The binder, a nanobody, covers a mixed surface on ubiquitin-related modifier 1 from Aspergillus oryzae: a glycine-containing loop and the helix after it, a hydrophobic patch of strands, and the C-terminal tail, with charged residues around them.

Target sequence: MTTDTEINPESARPEAHGSLSVTVEFTGGLEMLFSNERKHSVTLPARLSDGGRPSISFLLEYLVKNVMKDERKELFMLEDNVRPGILVLINDADWELEGEEKYELQPADNIVFVSTLHGG

Starting nanobody: QVQLVESGGGLVQAGGSLRLSCAASGFTVEEYSMAWYRQAPGKQRELVAAIFGDGVLLYADFVKGRFTISRGNAKNTVYLQMNSLSVEDTAVYYCATVLISRGRTATEYWGQGTQVTVSS

Both chains are numbered sequentially, without an antibody numbering scheme. Every structure and outcome here is computed, not measured. Each step ranks a variant against the best design so far.

## Step 1: Glu30Ser and Glu31Asp

In the binder's CDR1, Glu30 has no steady contact, and Glu31 grazes the target's tail at Thr116, Leu117 and His118. The pair is evaluated for its effect on binding, and the prediction is neutral, so neither is kept. Ser30 brushes target His118, while Asp31 rests against it and forms a backbone hydrogen bond, without evident net benefit.

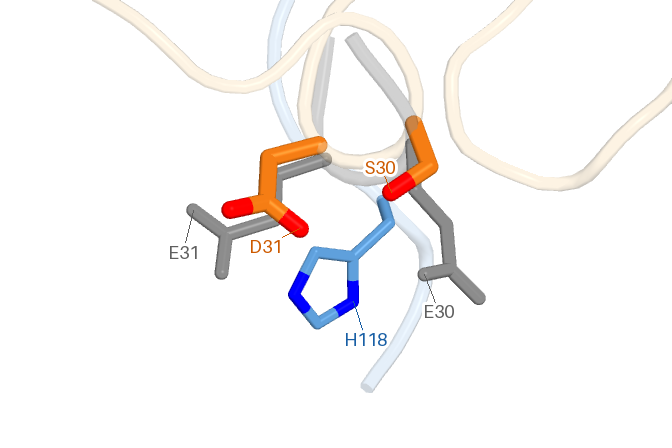
Glu30Ser and Glu31Asp near target His118, with old side chains gray, new ones orange and target residues blue. These views use one predicted model apiece and draw its polar contacts as dashes; some don't hold up in repeat predictions, and the text doesn't count them.

## Step 2: Glu31Met and Ser33His

Binder Glu31 only skims the tail, whereas Ser33 hydrogen-bonds to target Ser115 and Thr116. These mutations are predicted to hurt binding greatly and are dropped. The variant cannot be placed reliably on the target. Histidine may be too bulky for serine's site, although methionine could also contribute.

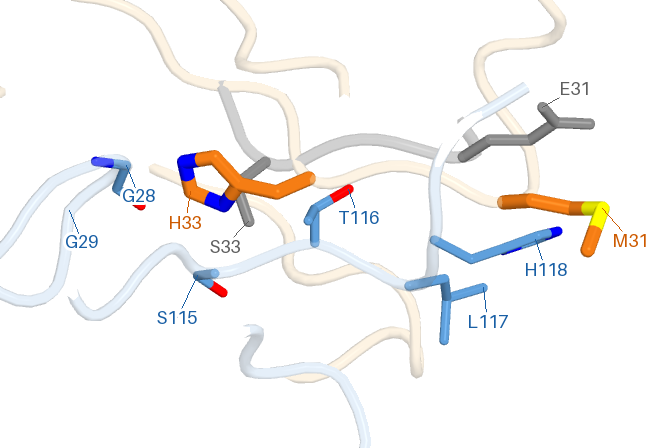
Glu31Met and Ser33His with target Gly28, Gly29 and Ser115 to His118.

## Step 3: Glu31Asp and Gly53Ala

Like binder Glu31, Gly53 in CDR2 lightly touches target Leu117 and His118. The predicted call for this pair: better, and both carry forward. Asp31 makes a backbone hydrogen bond with target His118, and Ala53 lies against Leu117 and His118. Since Asp31 brought no evident gain in step 1, the likelier cause is alanine's methyl group filling space beside the tail.

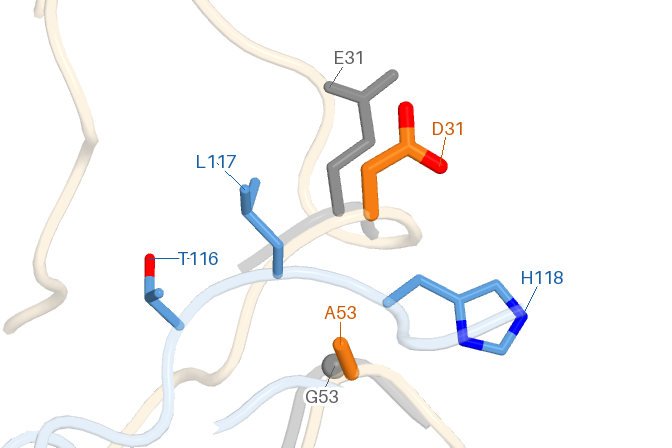
Glu31Asp and Gly53Ala beside target Thr116, Leu117 and His118.

## Step 4: Tyr32His and Phe52Leu

Binder Tyr32 leans on target Leu117, and Phe52 on target Gly29, Leu30 and Ser115. If tested, this variant is expected to come out ahead, so it becomes the best design so far. His32 only brushes the tail, while Leu52 retains target Leu30 and Ser115. Binder Asp31 and Ser33 gain hydrogen bonds to the backbones of target Leu117 and Gly28, respectively. Smaller side chains may let the loops settle, but neither mutation is isolated.

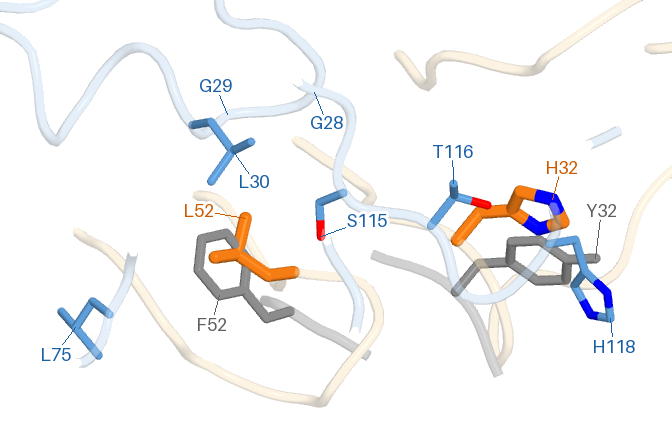
Tyr32His and Phe52Leu with target Gly28 to Leu30, Ser115, Thr116 and His118.

## Step 5: Leu52Gln and Ala106Leu

Binder Leu52 contacts target Leu30 and Ser115, and Ala106 in CDR3 just reaches target Leu89, Val112 and Val114. The computed effect on binding is neutral, and the design stays unchanged. Gln52 adds hydrogen bonds to target Arg83 and the Gly28 backbone, and Leu106 meets target Leu89 and Val114. Losses elsewhere, including binder Tyr37's bond to target Arg38, may offset these gains.

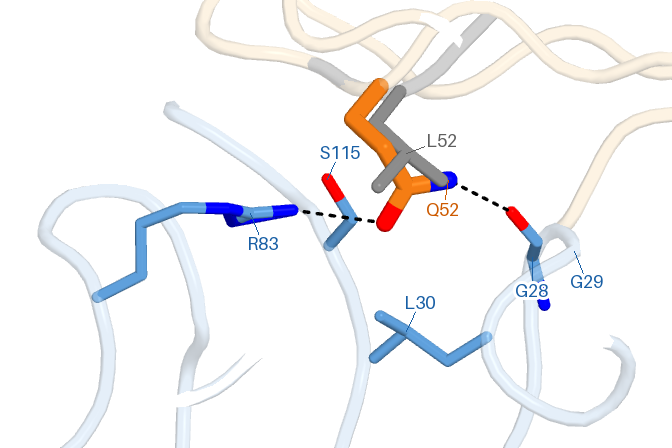
Leu52Gln among target Gly28 to Leu30, Arg83 and Ser115.

## Step 6: Leu58Ile and Ala106Tyr

Binder Leu58 in CDR2 sits against the target's helical Met32 and Leu33, while binder Ala106 skims the strand patch. In the prediction, this pair hurts binding severely and is set aside. No dependable bound arrangement emerges. Isoleucine's branching near the backbone may fit the helix poorly, or tyrosine may crowd the strands.

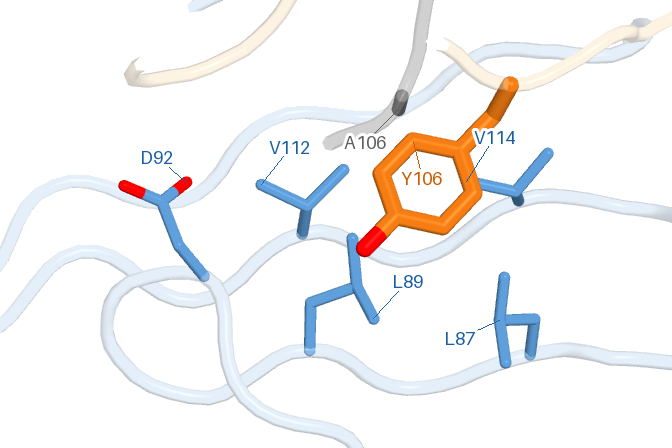
Ala106Tyr with target Leu87, Leu89, Asp92, Val112 and Val114.

## Step 7: Leu52Asp and Ile100Val

Binder Leu52 touches target Leu30 and Ser115, and Ile100 in CDR3 touches target Leu87, Val114 and Gly120. The computed call: far worse, so neither stays. The binder's placement is too uncertain to read contacts from. Burying a charge at 52 could be costly, as could shortening the hydrophobic side chain at 100.

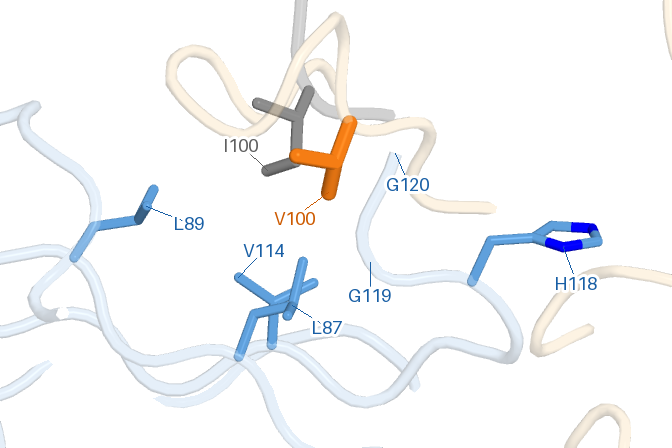
Ile100Val with target Leu87, Leu89, Val114 and His118 to Gly120.

## Step 8: Leu52Gln and Tyr59Ile

Binder Leu52 still rests on target Leu30 and Ser115, while Tyr59 in CDR2 grazes target Met32. If tested, the pair is expected to finish slightly ahead, and both are kept. Gln52 preserves leucine's contacts and hydrogen-bonds to target Ser115 and the Gly28 backbone. Ile59 remains marginal. A neutral amide plausibly suits this partly polar site, though step 5 shows that it does not guarantee a gain.

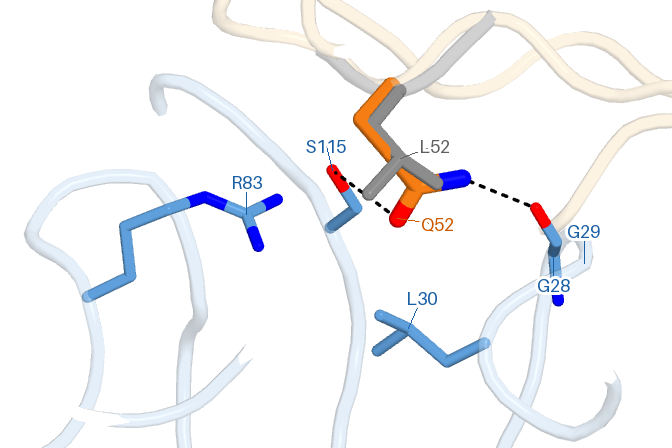
Leu52Gln beside target Gly28 to Leu30, Arg83 and Ser115.

## Step 9: Ser33Gly and Gln52Phe

Binder Ser33 touches target Gly28 and shares a backbone hydrogen bond with Ser115, and binder Gln52 bonds to both. The predicted effect is strongly unfavorable, and the pair is discarded. Modelling yields no trustworthy complex. Glycine may loosen CDR1, while phenylalanine, though accommodated in the starting design, cannot supply glutamine's hydrogen bonds.

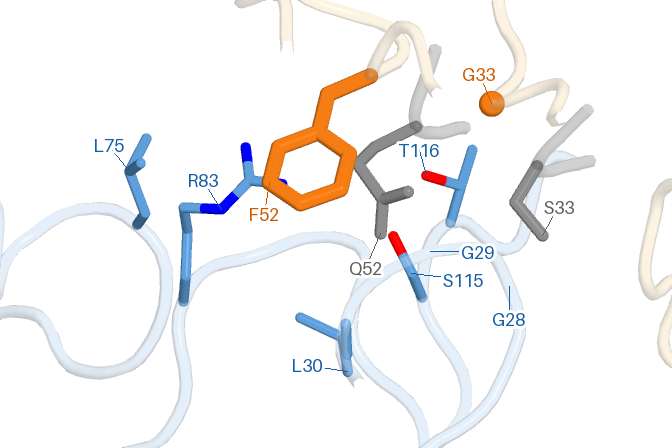
Ser33Gly and Gln52Phe with target Gly28 to Leu30, Arg83, Ser115 and Thr116.

## Step 10: Ser33Gly and Ala53Ser

Binder Ser33 contacts target Gly28 and Ser115. Binder Ala53 lies along target Ser115 to Leu117, with a backbone hydrogen bond to Ser115. The mutations are predicted to hurt binding greatly and are not retained. Again the complex is uncertain. The Ser33Gly shared with step 9 suggests that serine matters, although a hydroxyl at 53 may carry its own cost.

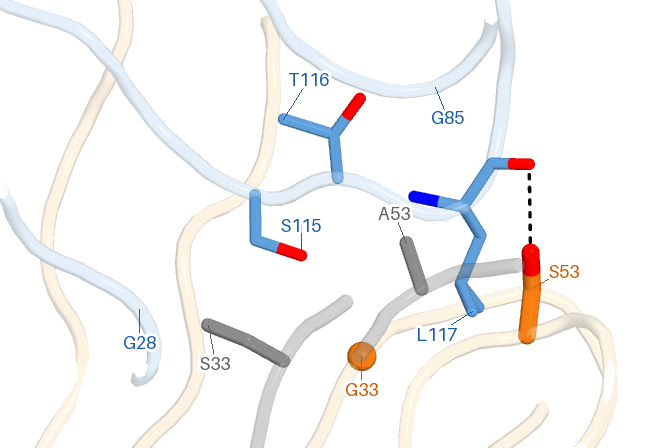
Ser33Gly and Ala53Ser with target Gly28, Gly85 and Ser115 to Leu117.

## Step 11: Gln52Leu and Ala53Gly

Binder Gln52 bridges target Gly28 and Ser115, and its neighbor Ala53 fits against the tail. The predicted call: worse, so the existing residues stay. Leu52 and Gly53 make only glancing contacts, and binder Asp31 and Ser33 change hydrogen bonds. Leucine sat snugly beside Ala53 in step 4, so losing the methyl group probably contributes to the looser fit.

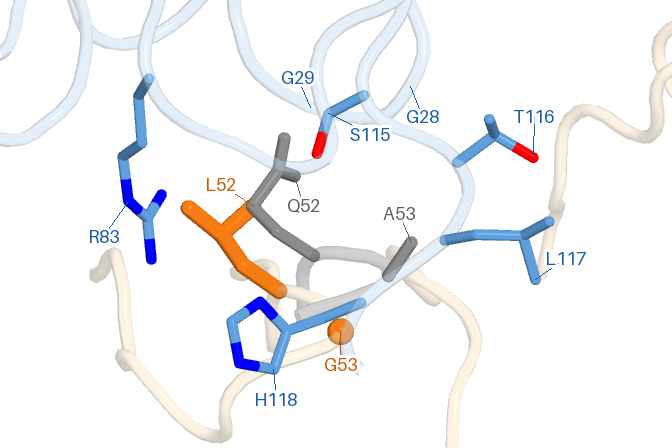
Gln52Leu and Ala53Gly near target Gly28, Arg83 and Ser115 to His118.

## Step 12: Gln52Asp and Arg104Gly

Binder Gln52 bonds to target Gly28 and Ser115, while Arg104 in CDR3 lies against target Asp94. If tested, this variant is expected to fall behind, and it is dropped. The binder docks differently, with Asp52 hydrogen-bonding to target His17 and the Gly104 backbone to target Met1. As in step 7, aspartate may suit the original site poorly, but losing arginine beside an acidic residue could matter too.

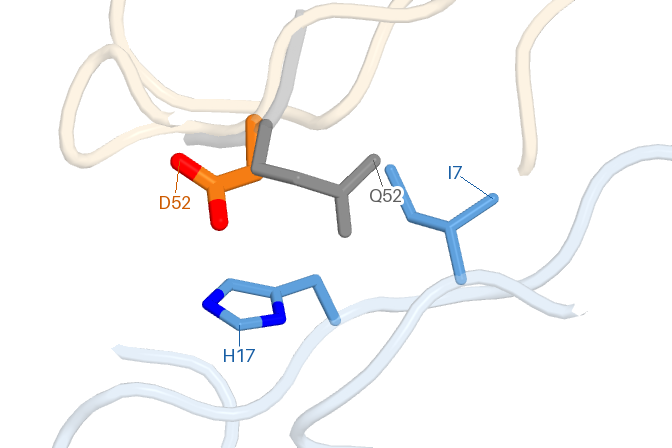
Gln52Asp near target Ile7 and His17, with the old binder laid onto the new pose.

## Step 13: His32Tyr and Ile59Tyr

Binder His32 brushes target Ser115 and Thr116, and binder Ile59 brushes target Met32. Restoring both tyrosines gives a strongly unfavorable prediction, and neither is kept. Tyr59 stays peripheral, while Tyr32 contacts target Leu117 and hydrogen-bonds to His118. Binder Asp31 and Ser33 rearrange their bonds, and Gln52 loses its bond to target Gly28. The larger ring at 32 may win its contacts by disturbing those of its neighbors.

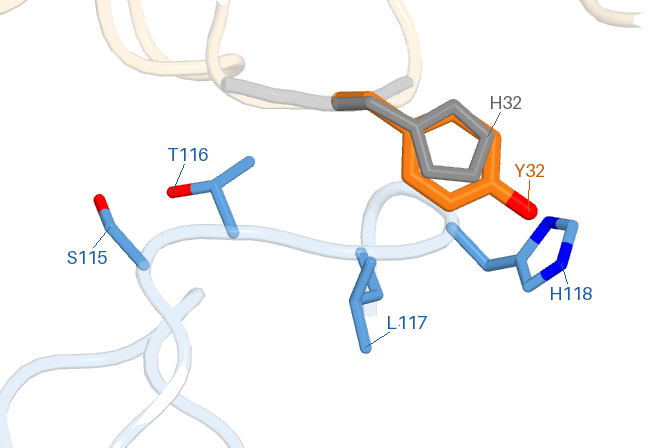
His32Tyr alongside target Ser115 to His118.

## Step 14: Gly103Ser and Ala106Leu

In CDR3, binder Gly103 has no steady partner, and Ala106 scarcely reaches the strand patch. The pair is predicted to help binding slightly and carries forward. Ser103 grazes target Asp92, Leu106 covers target Leu89 and Val114, and binder Ile100 shifts from target Leu87 and Val114 to Leu89. Fuller hydrophobic coverage may help, although Leu106 also appeared in the neutral step 5.

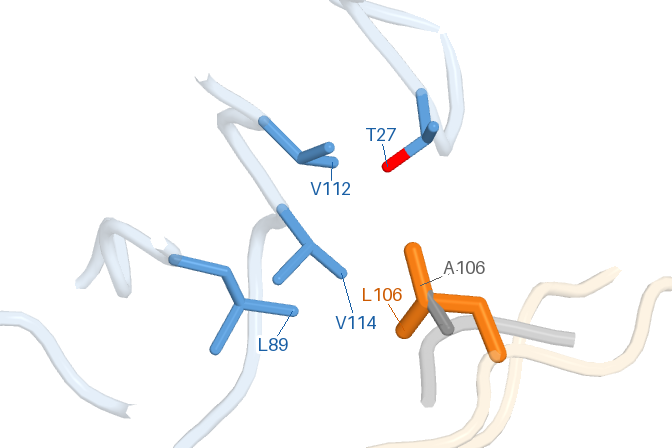
Ala106Leu with target Thr27, Leu89, Val112 and Val114.

## Step 15: Gln52Leu and Glu108Tyr

Binder Gln52 bonds to the target's Gly28 backbone, and Glu108 in CDR3 forms a salt bridge with target Arg38. The computed call: worse, so neither is adopted. Leu52 contacts target Gly29, Leu30 and Ser115 but lacks the Gly28 bond. Tyr108 hydrogen-bonds to target Thr27 and Arg38, while binder Tyr37 loses its bond to Arg38. The new contacts apparently do not repay the lost polar interactions.

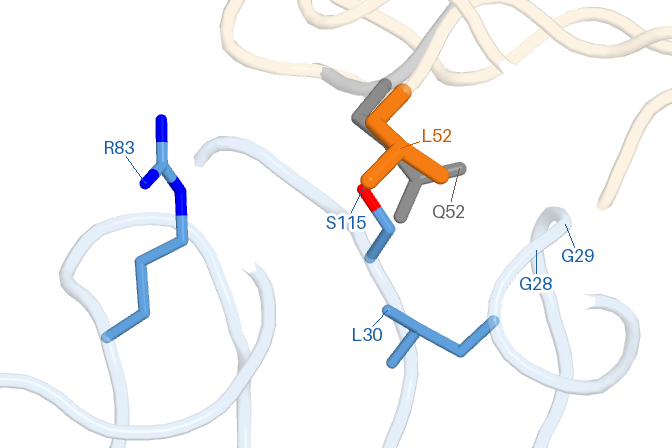
Gln52Leu among target Gly28 to Leu30, Arg83 and Ser115.

## What the target wants

The best design overall is the step 14 variant, predicted to bind far better than the start, with a confidently modelled interface. It carries Glu31Asp, Tyr32His, Phe52Gln, Gly53Ala, Tyr59Ile, Gly103Ser and Ala106Leu.

Final nanobody: QVQLVESGGGLVQAGGSLRLSCAASGFTVEDHSMAWYRQAPGKQRELVAAIQADGVLLIADFVKGRFTISRGNAKNTVYLQMNSLSVEDTAVYYCATVLISRSRTLTEYWGQGTQVTVSS

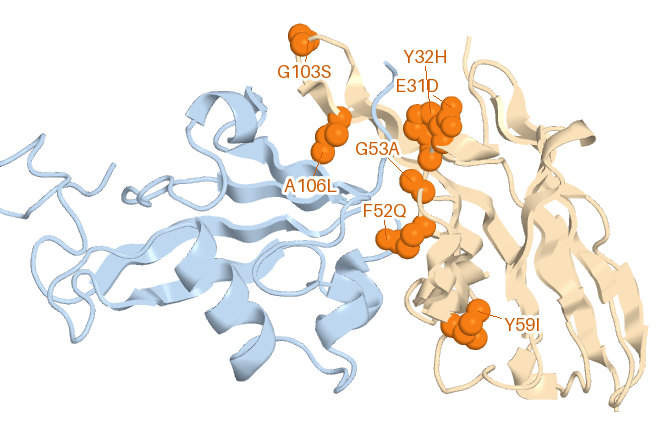
The whole final complex, with the target pale blue, the binder pale orange and side chains that differ from the start as orange spheres.

Because mutations come in pairs, preferences at single positions remain inferences. Against the target's glycine loop and tail, the predictions favor a close, hydrogen-bonded fit: a backbone bond from binder Asp31, histidine rather than tyrosine at 32, serine at 33, a neutral amide at 52 (with leucine workable) and a methyl group at 53.

On hydrophobic surfaces they favor aliphatic side chains, with binder Leu47 and Leu58 on the helix around target Met32, and binder Ile100 and Leu106 on the strands around target Leu89. The favored design also matches charges, pairing binder Asp54, Arg104 and Glu108 with target Arg83, Asp94 and Arg38, respectively, while binder Tyr37 hydrogen-bonds to target Glu31 and Arg38.

The predictions disfavor variants with glycine or histidine at 33, aspartate at 52, or no charge at 104 or 108, as well as isoleucine at 58 combined with tyrosine at 106. They tend to reward added contacts when the neighboring hydrogen bonds largely survive.